# Designing a minibinder for a DUF3006 protein

The target is a DUF3006 domain-containing protein from Chloroflexales.

Target sequence: MEEVRYEQGVIDRFEGEYAVILIGQTQRPHDVMRTMLPPNAREGDWLRIQWLADQITAIELDPEATDAARRRIQAKLARLRRGDHLKREEPGE

Starting binder sequence: SPMDKLLLIFAKDAVLSLAIFILKNGIDPNDKEEVKKQGEKFKEEVAEELKKNGVPTKDVKKFKKLFEEELKENPAEYFKKAKEILKKQQ

Folding the sequences together gives this model.
């Protein structure tokens, strides 16, 4: 009997009765019925996805992951505004 | 829309970051071919970071378009602002 496992994902868009979600670090596209998502789910929301074997059995919003992703984008832009993107990890000359 | 305004702010910040990068690395801001090359590379790097952080495909596409338009419309203003920022860091 395979165990339950979890992955992160994100909602990319809605297409009629389906949502296209991107699963895992490699952002694998997967179609799910909109009814599998919480009713307040929106594009750009991060998800906690429960698998049993090769089947998705539950999907929940992950608001902490959503907020963390937004903070990573803001931090990247702040570092780029300072001109730090090439030299921040290297020794001097 | 409120999202479109946010994307425009991000695009302007990214173009300014490009201008700072160009000046810090000794790239000639008047070399239009090199500025365009660096701009395309930088745009794609930021777009990929947005995608990795879950920004919807439609909004990533809007960011790229806004970035291109901002860099084309008034590059001299961005380089002027970048020079002022770099002087304050001295």
């Amino acid at each position: 009997m395979e165990e339950v496992r979890y992955e992160q994902g994100v909602i990319d868009r809605f297409e009629g009765e389906y949502a296209v979600i991107l699963i895992g670090q490699t952002q694998r596209p997967h179609d799910v019925m909109r009814t599998m998502l919480p009713p307040n789910a929106r594009e750009g929301d991060w998800l906690r996805i429960q698998w049993l074997a090769d089947q998705i059995t539950a999907i929940e919003l992950d608001p902490e992951a959503t907020d963390a992703a937004r903070r990573r984008i803001q931090a990247k832009l702040a570092r780029l505004r300072r001109g730090d993107h090439l030299k921040r990890e290297e020794p001097g000359e | 829309s409120p999202m479109d305004k946010l994307l425009l702010i991000f695009a302007k910040d990214a173009v300014l970051s490009l201008a700072i990068f160009i000046l810090k690395n000794g790239i000639d801001p008047n070399d239009k071919e090199e500025v365009k090359k660096q701009g395309e590379k930088f745009k794609e790097e930021v777009a990929e970071e947005l995608k990795k952080n879950g920004v919807p495909t439609k909004d990533v596409k809007k960011f790229k378009k806004l970035f291109e338009e901002e860099l084309k419309e008034n590059p001299a203003e961005y380089f002027k602002k970048a020079k002022e920022i770099l002087k304050k860091q001295q």

Every structure described here, and every rise, fall or lack of change in binding, is computed rather than measured.

## Binder helix 1 beside target Leu80

Problem: Is the S17D mutant predicted to bind less well than the parent sequence, meaning the best design so far?

Solution: Yes, less well. Binder Ser17 rests against target Leu80. Aspartate keeps that contact and hydrogen-bonds to target His85, but the binder shifts, and its Ile20 replaces Phe21 against His85. The new bond apparently does not repay the rearrangement, and Ser17 stays.

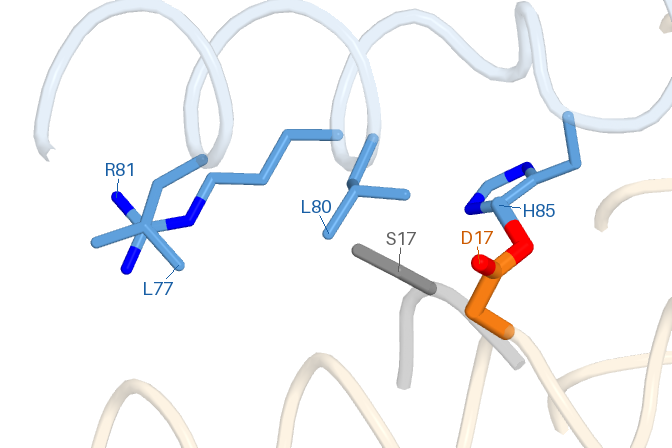
S17D is shown with the old side chain gray, the new one orange, and target Leu77, Leu80, Arg81 and His85 blue. Only one of the repeated predictions is pictured each time, with dashes for its possible hydrogen bonds; a bond that most other predictions lack is treated as absent in the text.

Problem: How does S17Q look for binding?

Solution: Poor; predicted binding deteriorates. Glutamine still touches target Leu80 and adds a hydrogen bond to its backbone. Since a charged and a neutral replacement both lose ground, the site may prefer a small residue. Serine is retained.

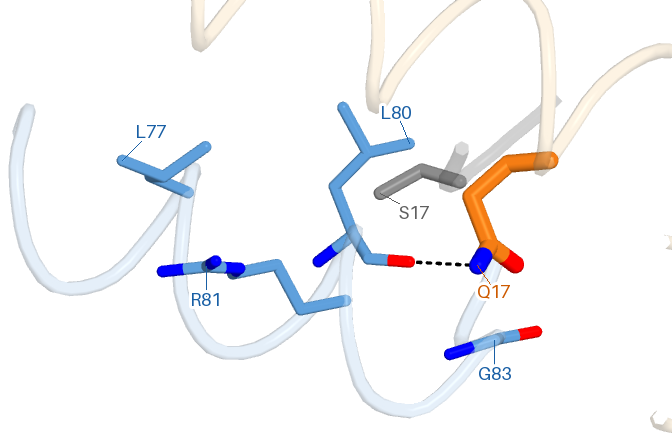
S17Q is shown beside target Leu77, Leu80, Arg81 and Gly83.

## Binder helices 2 and 3

Problem: Would N53D be a gain or a loss for binding?

Solution: A predicted gain. Binder Asn53, in helix 2, hydrogen-bonds to target Arg72 and, through its backbone, to Trp46. Aspartate lacks the Trp46 bond in this model but keeps the packing against target Ile73 and forms salt bridges with Arg72 and Lys76. A negative charge probably suits this positive pair better than a neutral amide does. N53D joins the parent sequence.

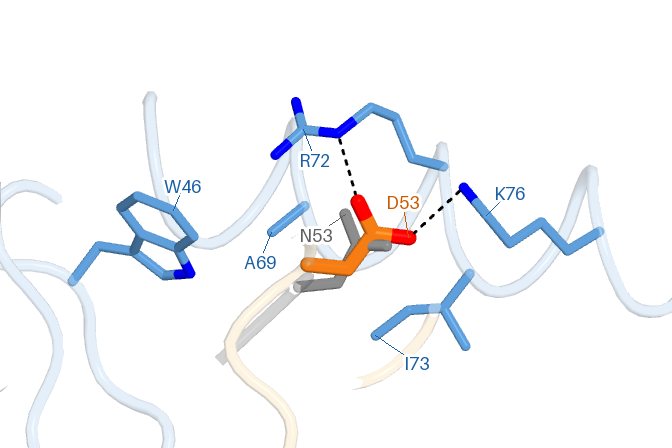
N53D is shown among target Trp46, Ala69, Arg72, Ile73 and Lys76.

Problem: What happens to binding in the E49F mutant?

Solution: It is expected to go down. Binder Glu49, in helix 2, lies against target Lys76 and Leu86 and forms a salt bridge with the lysine. Phenylalanine touches both and reaches target Lys87, but the extra packing seems a poor trade for the charge pair. Glu49 stays.

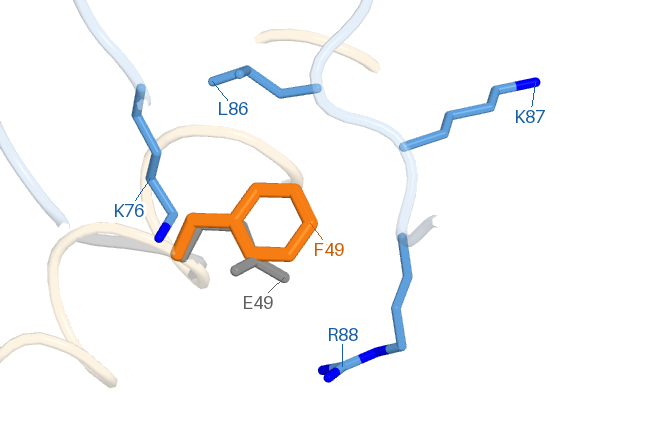
E49F is shown with target Lys76, Leu86, Lys87 and Arg88.

Problem: Does the T57A mutant bind less well than the parent sequence?

Solution: Yes, it is predicted to bind far less well. Binder Thr57, at the start of helix 3, hydrogen-bonds to target Asp12 through both backbone and side chain. Alanine keeps only the backbone bond. Although binder Pro56 now touches Asp12, the missing hydroxyl likely matters more, and the mutation is dropped.

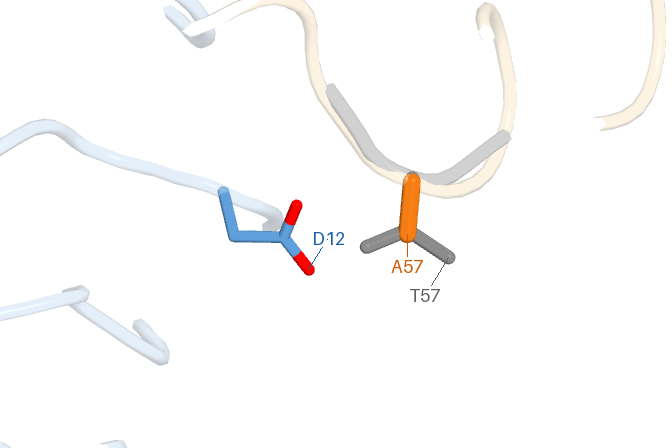
T57A is shown next to target Asp12.

## Binder helix 1 and the loop after helix 2

Problem: How does I20M look for binding?

Solution: Promising: modelled binding improves. Binder Ile20, in helix 1, touches target Gly83, while methionine reaches Arg82 as well. Its longer, flexible chain may fit the end of the target helix better. Binder Lys24 also gains a hydrogen bond to the Gly83 backbone, and binder Lys51 settles against target Gln27. I20M is carried forward.

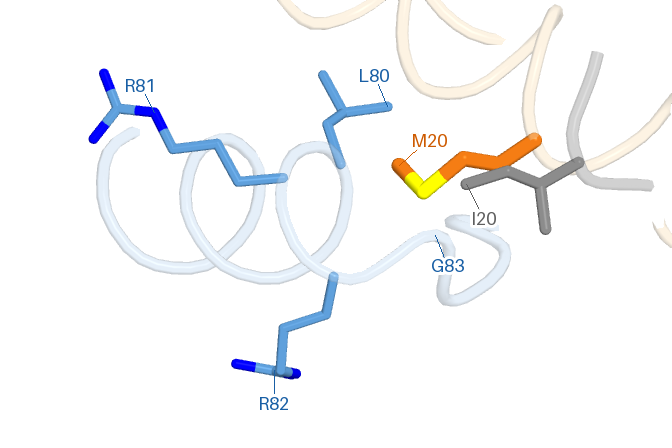
I20M is shown beside target Leu80, Arg81, Arg82 and Gly83.

Problem: Would D13A be a gain or a loss for binding?

Solution: A computed gain. Binder Asp13, in helix 1, contacts target Leu77 and forms a salt bridge with Arg81. Alanine gives up both and meets target Leu80 instead. A methyl group may suit this leucine-rich surface better than a carboxylate, which is costly to pull away from water. D13A enters the parent sequence.

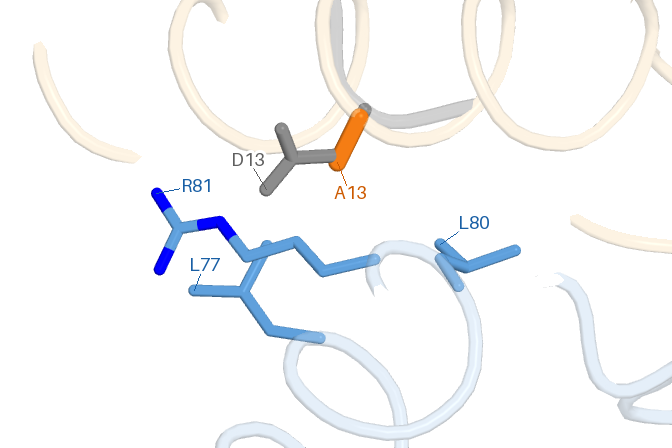
D13A is shown with target Leu77, Leu80 and Arg81.

Problem: What happens to binding in the G54S mutant?

Solution: It is predicted to fall sharply. Gly54, in the binder loop, only grazes target Val10, Gly44 and Trp46. Serine presses against Val10 and Trp46 and hydrogen-bonds to target Gln27, while binder Val55 and Lys58 gain packing against target Ile73 and Glu43, respectively. However, binder Asp53 loses the backbone bond to Trp46 that it makes in the current parent sequence. The loop may need glycine's small size or backbone freedom, and Gly54 stays.

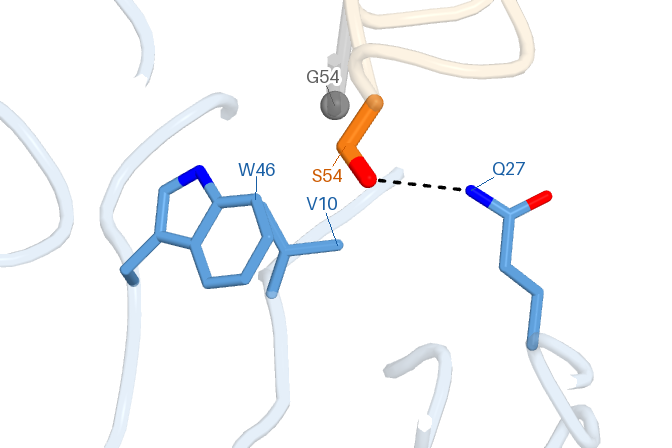
G54S is shown among target Val10, Gln27 and Trp46.

## Around target Leu77, Leu80 and His85

Problem: Is the F42L mutant expected to bind less well than the parent sequence?

Solution: No, about as well. Binder Phe42, in helix 2, leans on target Leu80. Leucine makes no lasting target contact, but binder Val46 now meets Leu80 and may compensate. The parent sequence is unchanged.

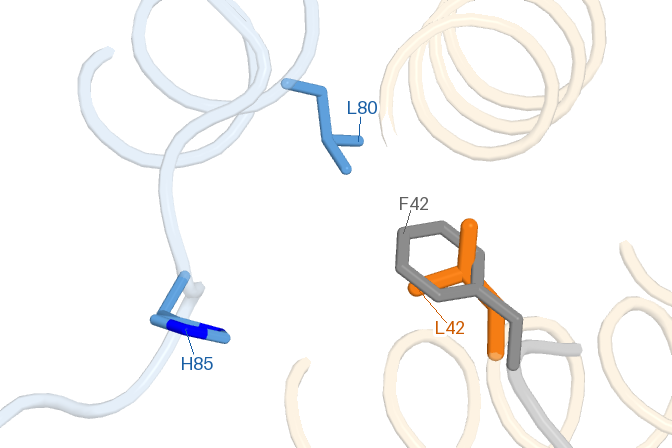
F42L is shown near target Leu80 and His85.

Problem: How does F10L look for binding?

Solution: Unremarkable, with predicted binding about the same. Binder Phe10, in helix 1, spans target Ile73, Lys76, Leu77 and Leu80. Leucine reaches only Ile73 and Leu77, which may be enough hydrophobic contact here. The mutation is not adopted.

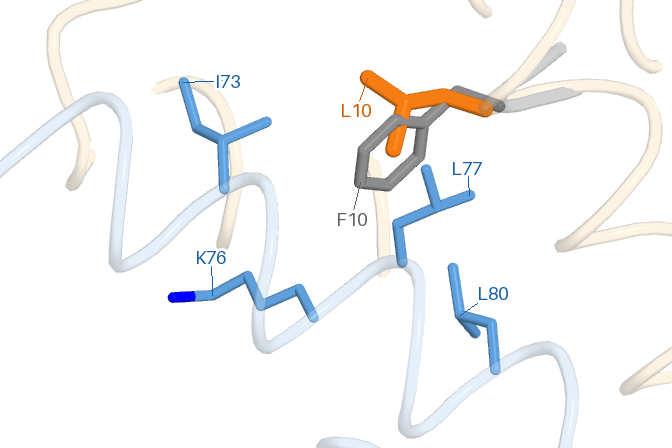
F10L is shown with target Ile73, Lys76, Leu77 and Leu80.

Problem: Would F42S be a gain or a loss for binding?

Solution: Neither one, by prediction. Serine loses the ring's contact with target Leu80, and binder Ser17 loses a hydrogen bond it makes to the Leu80 backbone in the parent sequence. Together with F42L, this suggests the ring adds little, though Phe42 is left in place.

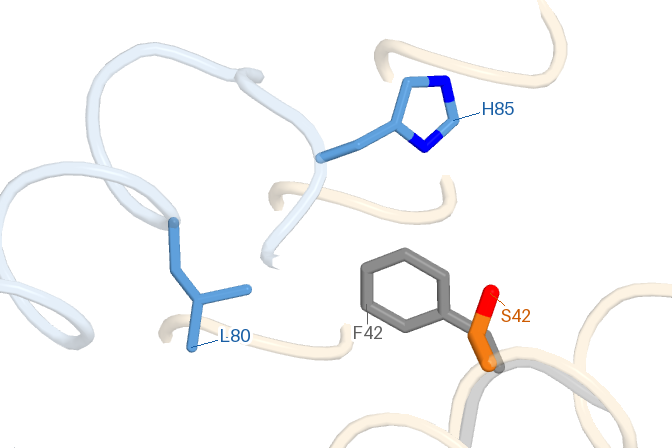
F42S is shown near target Leu80 and His85.

Problem: What happens to binding in the F21S mutant?

Solution: It is expected to stay put. Binder Phe21, in helix 1, has no persistent target contact in the current parent sequence, and serine makes none either, which probably explains the tolerance. The bond from binder Ser17 to target Leu80 again disappears. Phe21 remains.

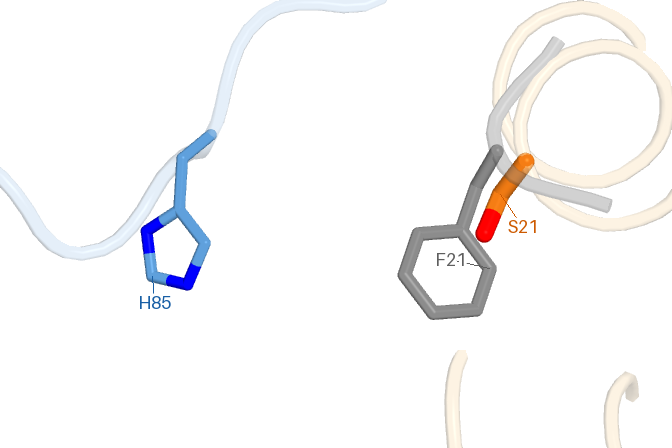
F21S is shown with target His85.

Problem: Is the I9A mutant predicted to bind less well than the parent sequence?

Solution: No, roughly as well. Alanine touches target Leu77 from helix 1, as binder Ile9 does, so bulk seems unnecessary. Binder Val46 gains contact with target Leu80, while binder Ser17 and Lys24 lose their bonds to the target backbone. Ile9 is kept.

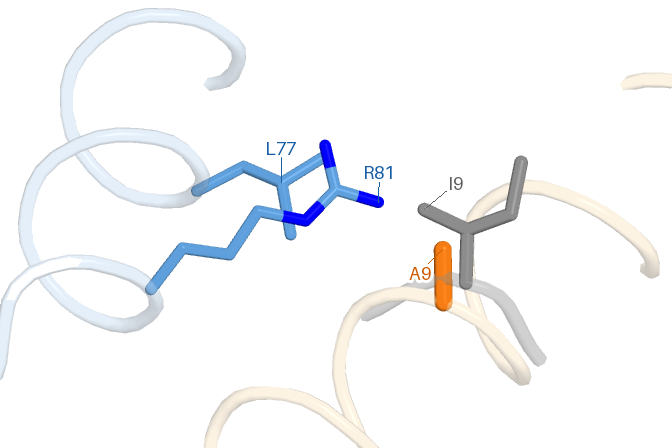
I9A is shown beside target Leu77 and Arg81.

Problem: How does I9E look for binding?

Solution: Unremarkable; computed binding holds level. Glutamate trades isoleucine's contact with target Leu77 for a salt bridge with Arg81, perhaps an even exchange. At target Leu80, binder Val46 again gains contact and Ser17 loses its bond. The parent sequence stands.

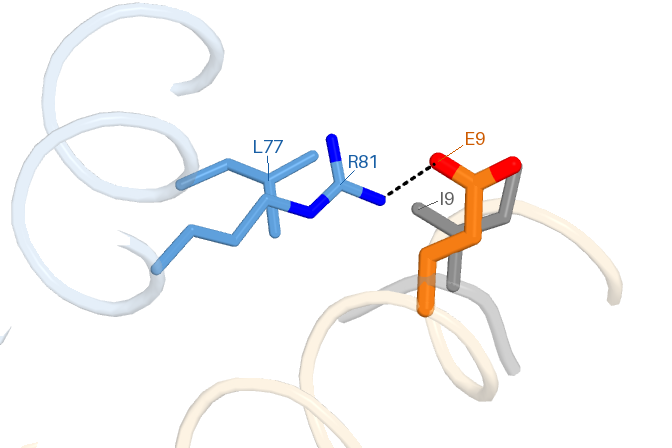
I9E is shown beside target Leu77 and Arg81.

## Contacts with the target's loops

Problem: Would P56S be a gain or a loss for binding?

Solution: A large predicted loss. Pro56, in the binder loop, sits against target Glu43 and Gly44. Serine only brushes target Asp12 and Glu43, and binder Asp53 loses its backbone bond to target Trp46. Proline's rigid ring probably both supplies packing and holds the loop in shape. It stays.

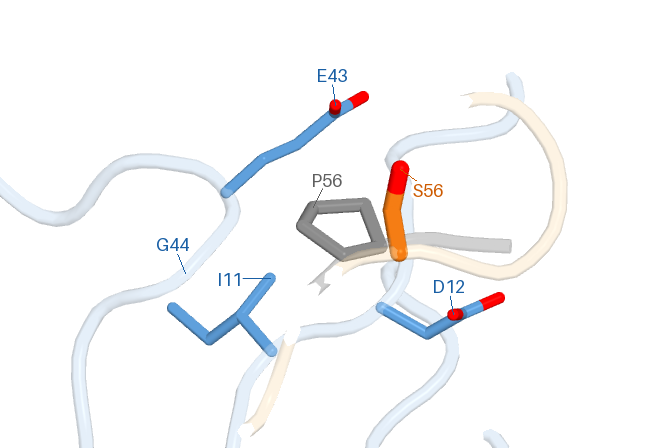
P56S is shown among target Ile11, Asp12, Glu43 and Gly44.

Problem: What happens to binding in the K24Q mutant?

Solution: It is predicted to stay about the same. Binder Lys24, in helix 1, hydrogen-bonds to the backbone of target Gly83, which glutamine hardly reaches. That bond appears dispensable. K24Q is not carried forward.

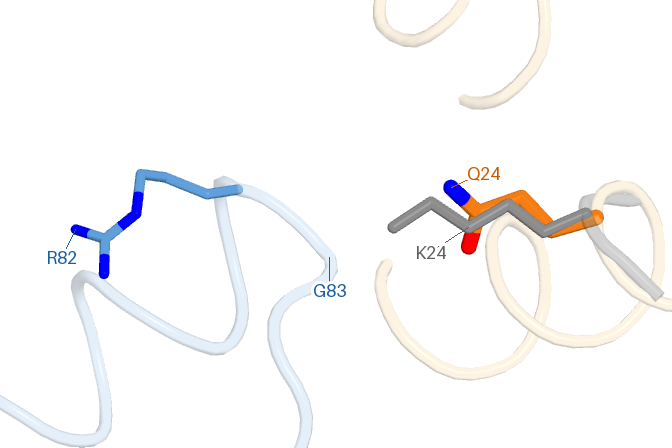
K24Q is shown near target Arg82 and Gly83.

## The whole interface

The best design combines D13A, I20M and N53D, and is predicted to bind far better than the starting sequence.

Final binder sequence: SPMDKLLLIFAKAAVLSLAMFILKNGIDPNDKEEVKKQGEKFKEEVAEELKKDGVPTKDVKKFKKLFEEELKENPAEYFKKAKEILKKQQ

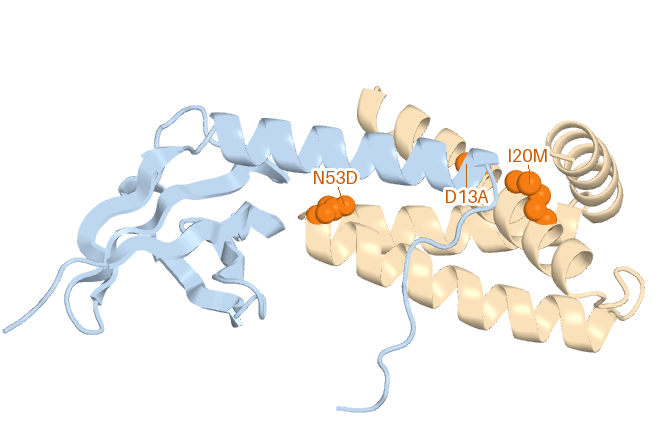
The final complex is shown with the target pale blue, the binder pale orange, and the side chains from D13A, I20M and N53D as orange spheres.

The predictions most strongly favor preserving the binder's turn into helix 3: glycine at 54 beside target Trp46, proline at 56 against target Glu43 and Gly44, and the Thr57 hydroxyl for target Asp12. They also favor acidic side chains at binder positions 49 and 53, facing the target's positive patch of Arg72 and Lys76.

Along binder helix 1, they favor small residues at 13 and 17 against target Leu80 and methionine at 20 reaching target Arg82 and Gly83. Either phenylalanine or leucine serves at binder position 10, and positions 9, 21, 24 and 42 tolerate the replacements tried.

The changes to avoid, by these predictions, are disturbing the turn, enlarging Ser17, restoring aspartate at 13 and exchanging Glu49 for an aromatic ring. An added hydrogen bond is not enough to recommend a mutation: S17D, S17Q and G54S each make one, and each lowers predicted binding.